# Fitting a minibinder to a YwqK family antitoxin

The surface this binder covers is a stretch of β-strands bordered by loops and a short helical segment, with methionines and tyrosines lying among charged side chains. It belongs to a YwqK family antitoxin from Helicobacter canis.

The target sequence: MMKVCLASVIAATMLLASDRECQSDRDKIVGCVEKEYYENGKLMSETPYKDNKANGVDKMYYENGRLMGEARYKNGKRNGVEKAYYSSSEPFADVIWNNGEITSAKCHNGSIPTSAQLHNFSKSDDLSDLCGETPH

The starting minibinder, 63 residues long: MGEYKKKWITMKVNGEEKRFLYSYYVDDDGTIYPSQRLLLPLPKEDREHLKANPEEVIELLKE

The two are predicted to dock like this:
């Protein structure tokens, strides 16, 4: 819940303003999106910030411009649904996070992640550790 | 448990300086866990070099 009811409209307005690109550390407190690029000029990632922490939907891209994944952050920690894709844009995996901890995962290739795979993935953040194959 | 962060690091790979964007997780004790996520699109040589030098990666992320 947003912190103040009377500021609900203000908070919604600030969320829209947070679409602007980060230019300073102060912007990360107020709300902004940090963008990073490959050497070829294509977008690599978009990371929304609020209160100097990742907050919102972080999007990462392959060098061909296709979406690699979306991870939801709250106060700097993954929270909610993460979606990951093959470089062909086909679904690779869905991962459910609760305050920085994995609660479940689904591999779209039909494999069922083992506890060891989830543990390794939680440490490495390497999608190749999750579903028995690399998405790229 | 901790916080997710991103940082560019510079490392020599076969004598050539290259820049790599790392995401990483910092737990409540301050321990750094580098993410392998953004390494997926890298050439195999670069990816293998980074994975073979985790202590240097961690050191650069602390700077």
């Amino acid at each position: 819940m947003m912190k103040v009811c009377l500021a609900s409209v203000i908070a919604a307005t600030m969320l829209l303003a947070s679409d602007r690109e980060c230019q300073s550390d102060r912007d990360k407190i107020v709300g902004c999106v940090e963008k990073e690029y490959y050497e070829n000029g294509k977008l690599m990632s978009e990371t929304p910030y609020k209160d100097n922490k990742a907050n919102g939907v972080d999007k990462m891209y392959y060098e061909n411009g296709r979406l690699m994944g979306e991870a939801r952050y709250k106060n700097g920690k993954r929270n909610g649904v993460e979606k990951a894709y093959y470089s062909s844009s086909e679904p690779f995996a869905d991962v459910i996070w609760n305050n920085g901890e994995i609660t479940s995962a689904k591999c779209h290739n039909g494999s069922i992640p083992t506890s060891a795979q989830l543990h390794n993935f939680s440490k490495s953040d390497d999608l190749s550790d999750l579903c028995g194959e690399t998405p790229h | 448990m901790g916080e997710y962060k991103k940082k560019w690091i510079t490392m020599k790979v076969n004598g050539e300086e290259k820049r790599f964007l790392y995401s990483y997780y910092v737990d409540d004790d301050g321990t750094i866990y580098p993410s392998q996520r953004l390494l997926l699109p890298l050439p195999k040589e670069d990816r293998e070099h980074l994975k073979a030098n985790p202590e240097e990666v961690i050191e650069l992320l602390k700077e």

On the binder's first two strands, Tyr4, Lys6, Trp8 and Leu21 meet the target's strands and a neighboring loop. A binder loop running from Ser35 to Pro41 lies over target Met60, Met68 and the region around Asp125.

All structures and verdicts on binding here come from computed predictions of the interface, and none has been checked by experiment. Each trial mutates the best binder so far, called the parent, and is compared with it.

## 1. What happens on changing tyrosine 22 to methionine and leucine 40 to proline?

The variant is less likely to bind, by the model, and the parent stays. Binder Leu40 rests against target Leu127 and Pro135, whereas proline meets His136 instead. Position 22 makes no lasting contact in either form. Lost hydrophobic packing is a plausible cause, though the mutations are not tested separately.

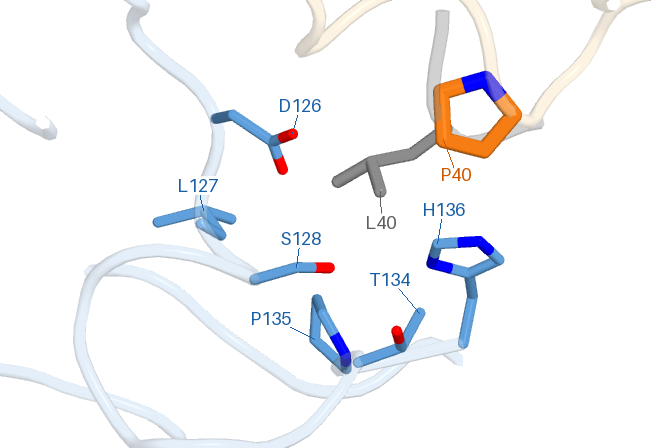
Leucine 40 to proline, with the old side chain gray, the new one orange and target residues, including Leu127, Pro135 and His136, blue. These views use one predicted model apiece and draw its polar contacts as dashes; the text follows the consensus of the predictions, so the two can differ.

## 2. What about lysine 6 to histidine with tryptophan 8 to histidine?

The model finds this pair far less likely to bind, so it is dropped. In the parent, Lys6 hydrogen-bonds to target Ser45 and Thr47 and forms a salt bridge with Asp58, while Trp8 bonds to target Glu36 and leans on Met44. The variant has no reliable placement. Histidine, shorter than lysine and mostly uncharged, may be a poor partner for these acidic strands.

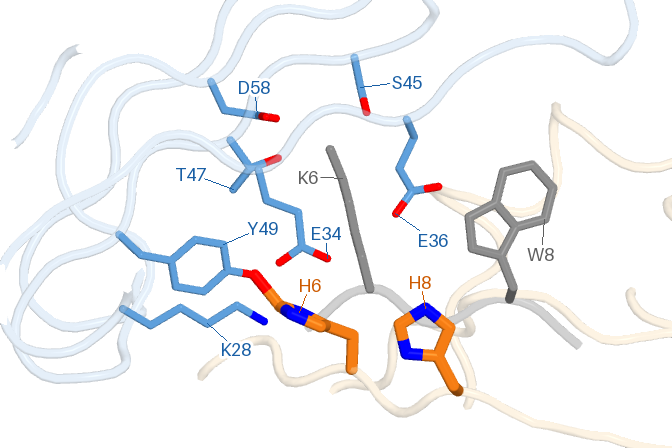
Lysine 6 and tryptophan 8 to histidine, with target Glu36, Ser45, Thr47 and Asp58.

## 3. How does tryptophan 8 to phenylalanine fare?

Binding becomes less likely in the model, and tryptophan stays. Phenylalanine only grazes target Glu36, losing both the hydrogen bond and the packing against Met44. It is still aromatic, so the position probably needs tryptophan's ring NH, its larger surface, or both.

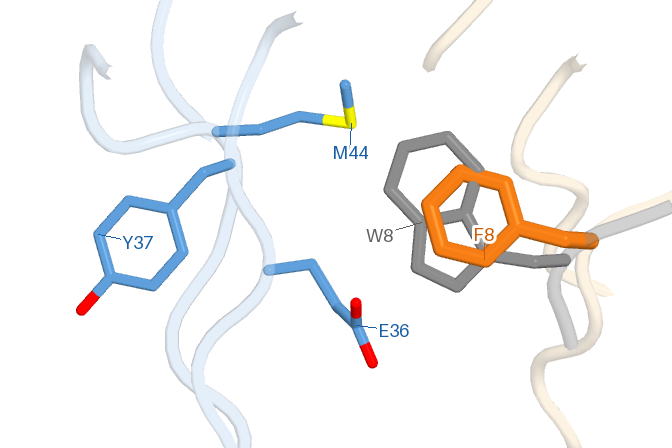
Tryptophan 8 to phenylalanine, beside target Glu36, Tyr37 and Met44.

## 4. What follows from tyrosine 4 to isoleucine and arginine 37 to valine?

By the model, the design is far less likely to bind, and neither is kept. The parent's Tyr4 lies against target Tyr73 and shares a backbone hydrogen bond with Gly76. Its Arg37 forms salt bridges with target Glu82 and Asp125 while pressing against Met60 and Leu127. The variant cannot be placed with confidence. Valine lacks arginine's reach and charge, but losing the tyrosine ring may matter too.

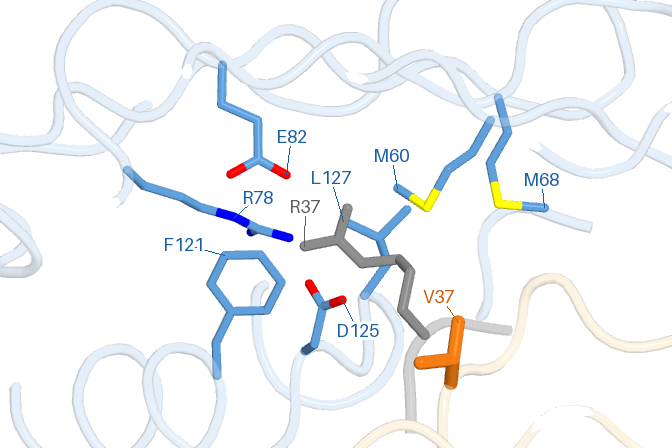
Arginine 37 to valine, among target Met60, Glu82, Asp125 and Leu127.

## 5. What do lysine 6 to leucine and tryptophan 8 to lysine do?

They leave the design far less likely to bind in the model, and the parent stands. No dependable pose emerges. Leucine's side chain cannot bond to target Ser45, Thr47 or Asp58, and a lysine at binder position 8 apparently does not compensate, although it could in principle pair with target Glu36.

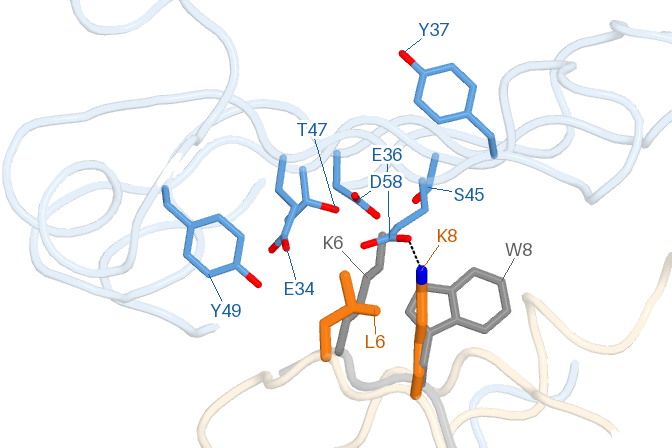
Lysine 6 to leucine and tryptophan 8 to lysine, with target Glu36, Ser45, Thr47 and Asp58.

## 6. How about glutamate 3 to tyrosine and proline 41 to tyrosine?

The model rates the variant less likely to bind, and it is set aside. Binder Tyr3 settles against target Gly76, which glutamate only brushes. Binder Tyr41 keeps proline's contact with target Met68 and adds Tyr38. The added packing does not explain the decline.

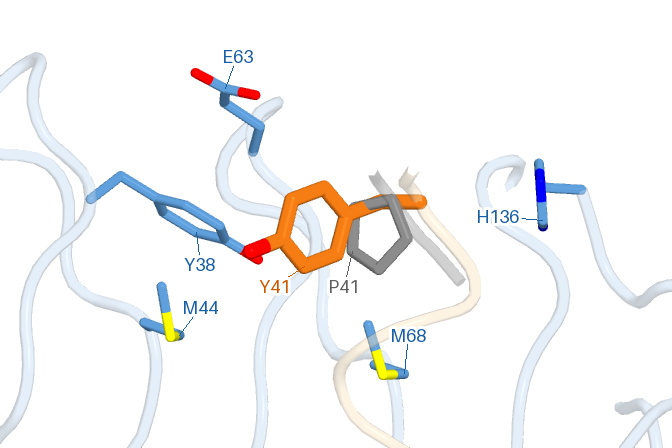
Proline 41 to tyrosine, near target Tyr38 and Met68.

## 7. What comes of lysine 5 to glutamine and proline 41 to asparagine?

This design is about as likely to bind as the parent, by the model, so the parent remains. Position 5 has no consistent contact either way. Binder Asn41 gives up target Met68 but hydrogen-bonds to Tyr38 and touches Tyr62 and Glu63, while binder Tyr4 gains target Thr47 and Ala54. These new contacts bring no net predicted benefit.

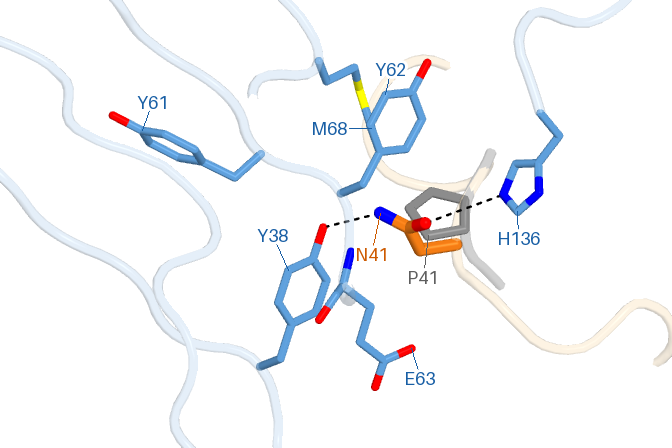
Proline 41 to asparagine, with target Tyr38, Tyr62, Glu63 and Met68.

## 8. What is the effect of arginine 37 to lysine?

Lysine makes the design less likely to bind, according to the model, and arginine is retained. The variant's pose is uncertain, so its contacts cannot be read. Positive charge alone seems insufficient: arginine's broad, flat guanidinium group may span target Glu82 and Asp125 in a way that lysine's amine cannot.

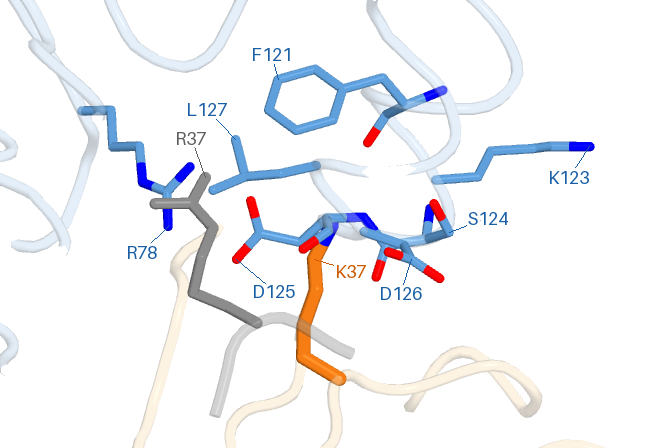
Arginine 37 to lysine, with the variant laid onto the parent's pose near target Arg78, Asp125 and Leu127.

## 9. Where do glycine 2 to glutamate and serine 23 to glutamate lead?

They give a design the model considers less likely to bind, and both are discarded. Position 2 skims target Gly76 and Lys77 as before. Binder Glu23, unlike the uninvolved serine, brings negative charge close to target Asp58 and Asp125, so repulsion is a reasonable suspect. Binder Lys6 also switches from target Asp58 to Glu34, and binder Arg37 picks up Asp58 while losing Leu127.

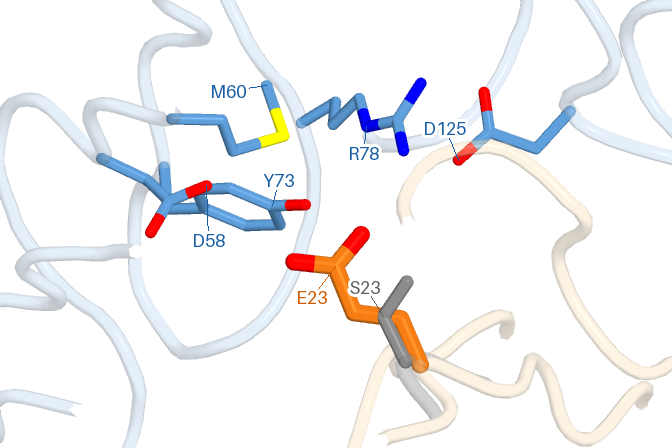
Serine 23 to glutamate, near target Asp58, Arg78 and Asp125.

## 10. What about arginine 37 to glutamine with proline 41 to glutamate?

Binding is far less likely, by the model, and the parent is unchanged. There is no trustworthy pose to inspect. Neutral glutamine cannot reproduce the salt bridges to target Glu82 and Asp125, and glutamate puts a charge where proline meets target Met68. Either could contribute.

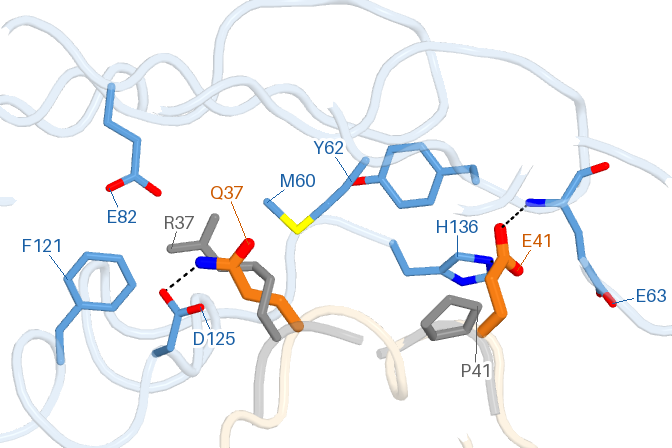
Arginine 37 to glutamine and proline 41 to glutamate, with target Met60, Glu63, Glu82 and Asp125.

## 11. How does leucine 21 to methionine turn out?

This single mutation makes the design far less likely to bind in the model, so leucine stays. Binder Leu21 sits against target Glu36 and Met44, but with methionine the complex has no convincing arrangement. Both side chains are hydrophobic, which suggests that leucine's compact, branched shape matters.

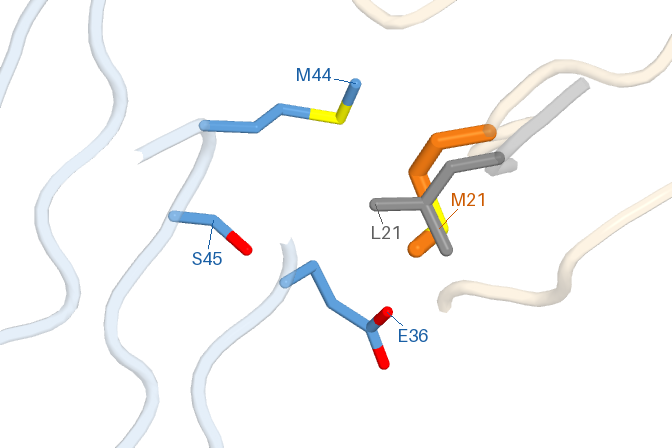
Leucine 21 to methionine, beside target Glu36, Met44 and Ser45.

## 12. What happens with leucine 21 to glycine and leucine 38 to isoleucine?

The model judges the variant far less likely to bind, and it goes no further. Its placement is unresolved. Glycine removes the side chain that covers target Glu36 and Met44, while isoleucine reshapes the one on Met60. Trial 11 makes binder position 21 a suspect, but isoleucine's share is unknown.

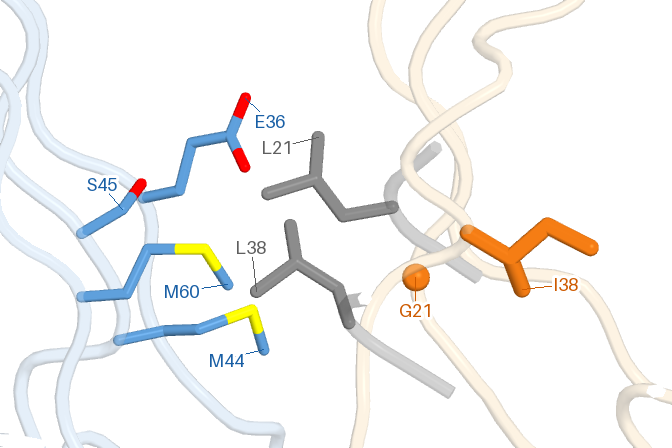
Leucine 21 to glycine and leucine 38 to isoleucine, with target Glu36, Met44 and Met60.

## 13. What does glutamate 16 to valine do?

The design is more likely to bind, by the model, and becomes the parent. Neither residue holds a contact with the target. Elsewhere, binder Leu40 trades target Leu127 for Tyr62, binder Lys6 loses its bridge to Asp58, and binder Arg37 loses its backbone pairing with Asp125. These shifts do not explain the gain. Valine favors β-strands and may steady the binder's second strand, or shedding a negative charge may help.

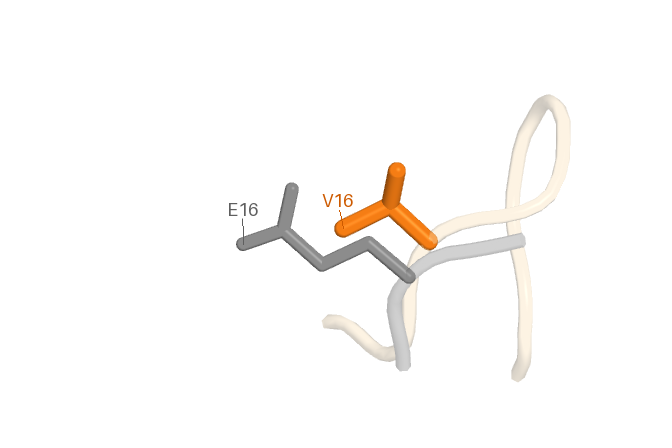
Glutamate 16 to valine, with the old binder laid onto the new pose and no target residue close enough to draw.

## 14. How do glutamine 36 to serine and proline 41 to glycine fare?

Together they make binding less likely in the model, and neither carries forward. Binder Ser36 preserves the backbone hydrogen bond to target Ser124 and the packing against Asp126. Glycine hardly reaches target Tyr38, on which this parent's proline rests, and binder Leu40 loses target Tyr62. A looser binder loop may be responsible.

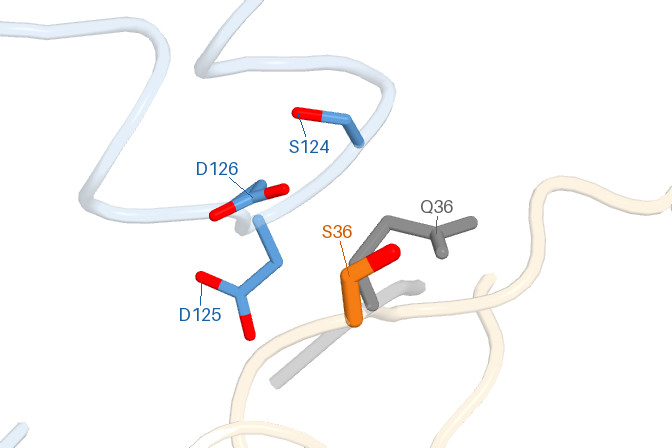
Glutamine 36 to serine, alongside target Ser124, Asp125 and Asp126.

## 15. What results from aspartate 28 to isoleucine and glutamine 36 to leucine?

The variant is far less likely to bind, the model says, so the parent holds. Binder Leu36 keeps glutamine's contacts with target Ser124 and Asp126, and position 28 loses only a glancing touch with target Lys77. Such modest changes do not account for so large a drop. Hydrophobic side chains may simply suit these loop positions poorly.

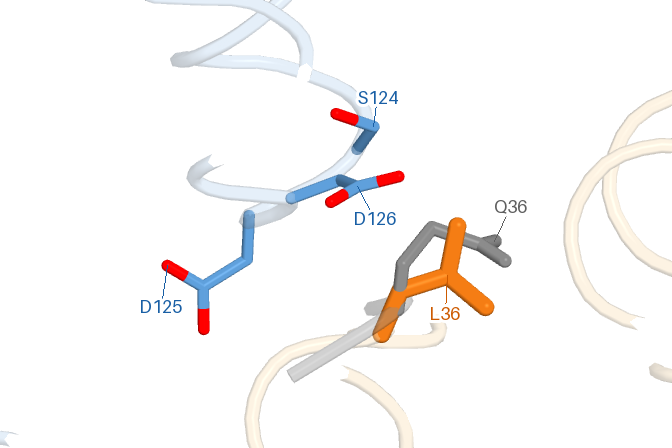
Glutamine 36 to leucine, alongside target Ser124, Asp125 and Asp126.

## 16. How about tyrosine 25 to phenylalanine and leucine 40 to isoleucine?

The model finds this design more likely to bind, and both mutations enter the parent. Binder Tyr25 hydrogen-bonds to target Arg78 and Asp125, whereas phenylalanine, lacking the hydroxyl, just lies against them. Binder Ile40 keeps target Met68 and His136 but leaves Tyr62. The hydroxyl's bonds may not repay the cost of stripping away its water, or isoleucine may fit the loop better; the pair cannot tell us which.

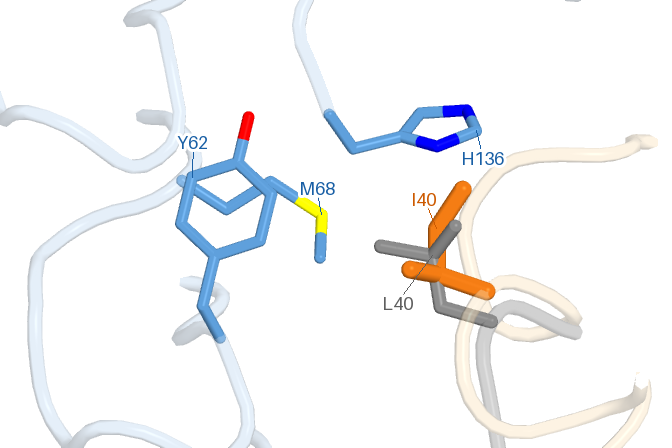
Leucine 40 to isoleucine, with target Tyr62, Met68 and His136.

## 17. What follows from glutamate 3 to aspartate and glutamine 36 to alanine?

By the model, binding is less likely, and the pair is dropped. Binder Asp3 forms a salt bridge with target Lys53 in place of glutamate's packing against Lys53 and Gly76. Alanine retains glutamine's contacts. However, binder Met1 leaves target Ser122, and binder Phe25 leaves Arg78 and Asp125, losses that may outweigh the new bridge.

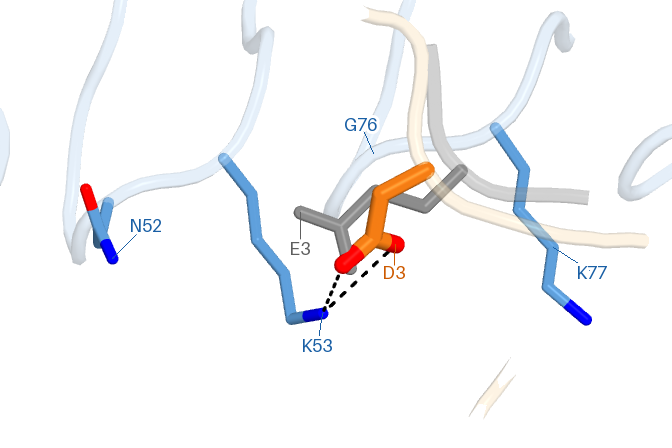
Glutamate 3 to aspartate, near target Lys53 and Gly76.

## 18. What comes of tyrosine 22 to methionine and serine 23 to glycine?

The result is more likely to bind in the model and takes over as parent. Neither position engages the target steadily, before or after. New packing appears between binder Lys6, Gln36 and Ile40 and target Thr47, Ser124 and Leu127, respectively, although binder Arg37 loses a hydrogen bond and Lys51 a salt bridge. The benefit is probably indirect, perhaps from smaller side chains letting the binder settle differently. Met22 also appears in the unsuccessful pair of trial 1, and neither trial isolates its effect.

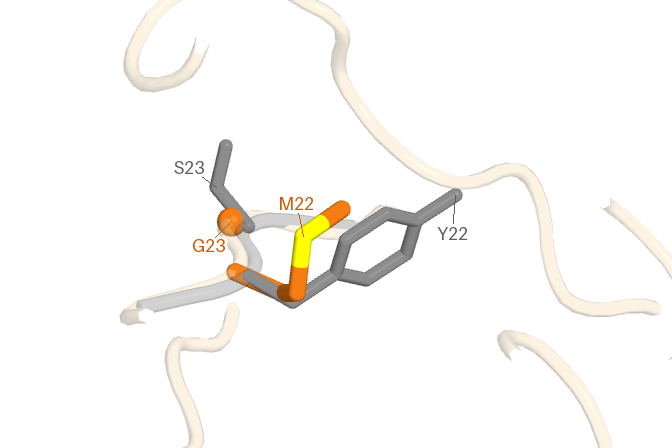
Tyrosine 22 to methionine and serine 23 to glycine, with no target residue near enough to show.

## 19. What is the effect of proline 54 to lysine?

The design is about equally likely to bind, by the model, and proline stays. This position in the binder's second helix has no regular target contact with either side chain. Binder Ile40 shifts from target Leu127 and His136 to Thr134, with little apparent consequence.

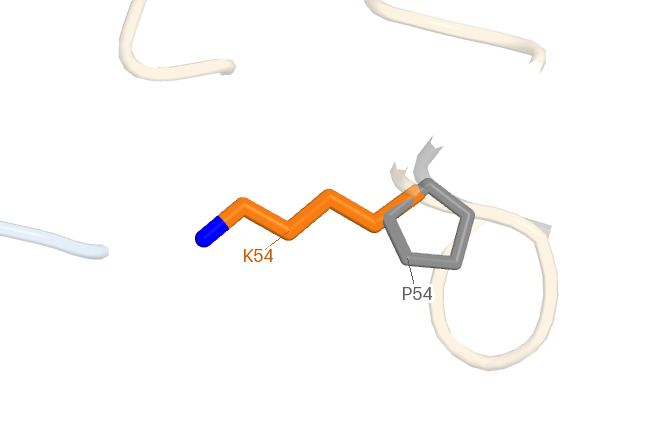
Proline 54 to lysine, with no target residue within drawing distance.

## What this target wants from a binder

The best design comes from trial 18 and is far more likely to bind than the start, by the model. It carries glutamate 16 to valine, tyrosine 22 to methionine, serine 23 to glycine, tyrosine 25 to phenylalanine and leucine 40 to isoleucine, and its interface is predicted with confidence.

Its sequence: MGEYKKKWITMKVNGVEKRFLMGYFVDDDGTIYPSQRLLIPLPKEDREHLKANPEEVIELLKE

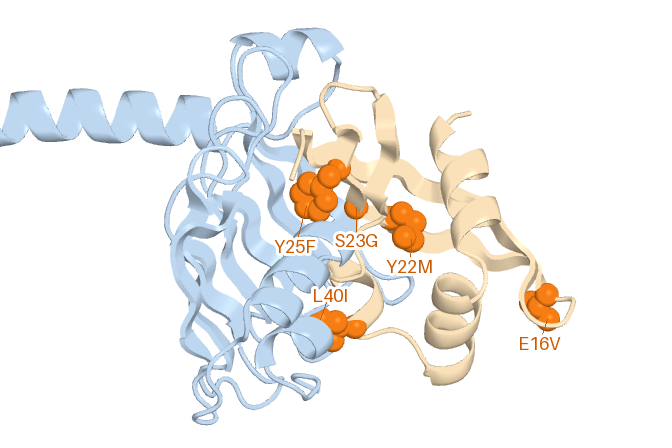
The whole final complex, with the target pale blue, the binder pale orange and side chains that differ from the start as orange spheres.

On the binder's strands, the predictions favor Lys6 for target Glu34, Ser45 and Thr47, Trp8 to donate a hydrogen bond to target Glu36, and branched Leu21 against target Glu36 and Met44. Single mutations support the last two, while the case for Lys6 rests on pairs. Binder Tyr4 adds an aromatic contact with target Tyr73, and binder Met1 nestles among target Arg78, Trp97 and Ser122.

In the binder's loop, they favor Arg37, whose length and charge suit target Glu82 and Asp125 and which even lysine does not replace. Nonpolar binder residues surround it: Leu38 on target Met60, Ile40 on Met68 and Leu127, and, from the second strand, Phe25 against Asp125. Binder Gln36 is worth keeping, since every replacement fares worse, though always alongside another mutation. Further salt bridges join binder Glu3, Asp28 and Lys51 to target Lys53, Lys77 and Asp126, respectively.

The predictions argue against negative charge near target Asp58 and Asp125, against trimming the loop's packing, and against assuming that a similar side chain can stand in for an anchor. They favor leaving the anchors intact, making small nonpolar adjustments beside them, and exploring supporting strand positions that make no steady contact with the target.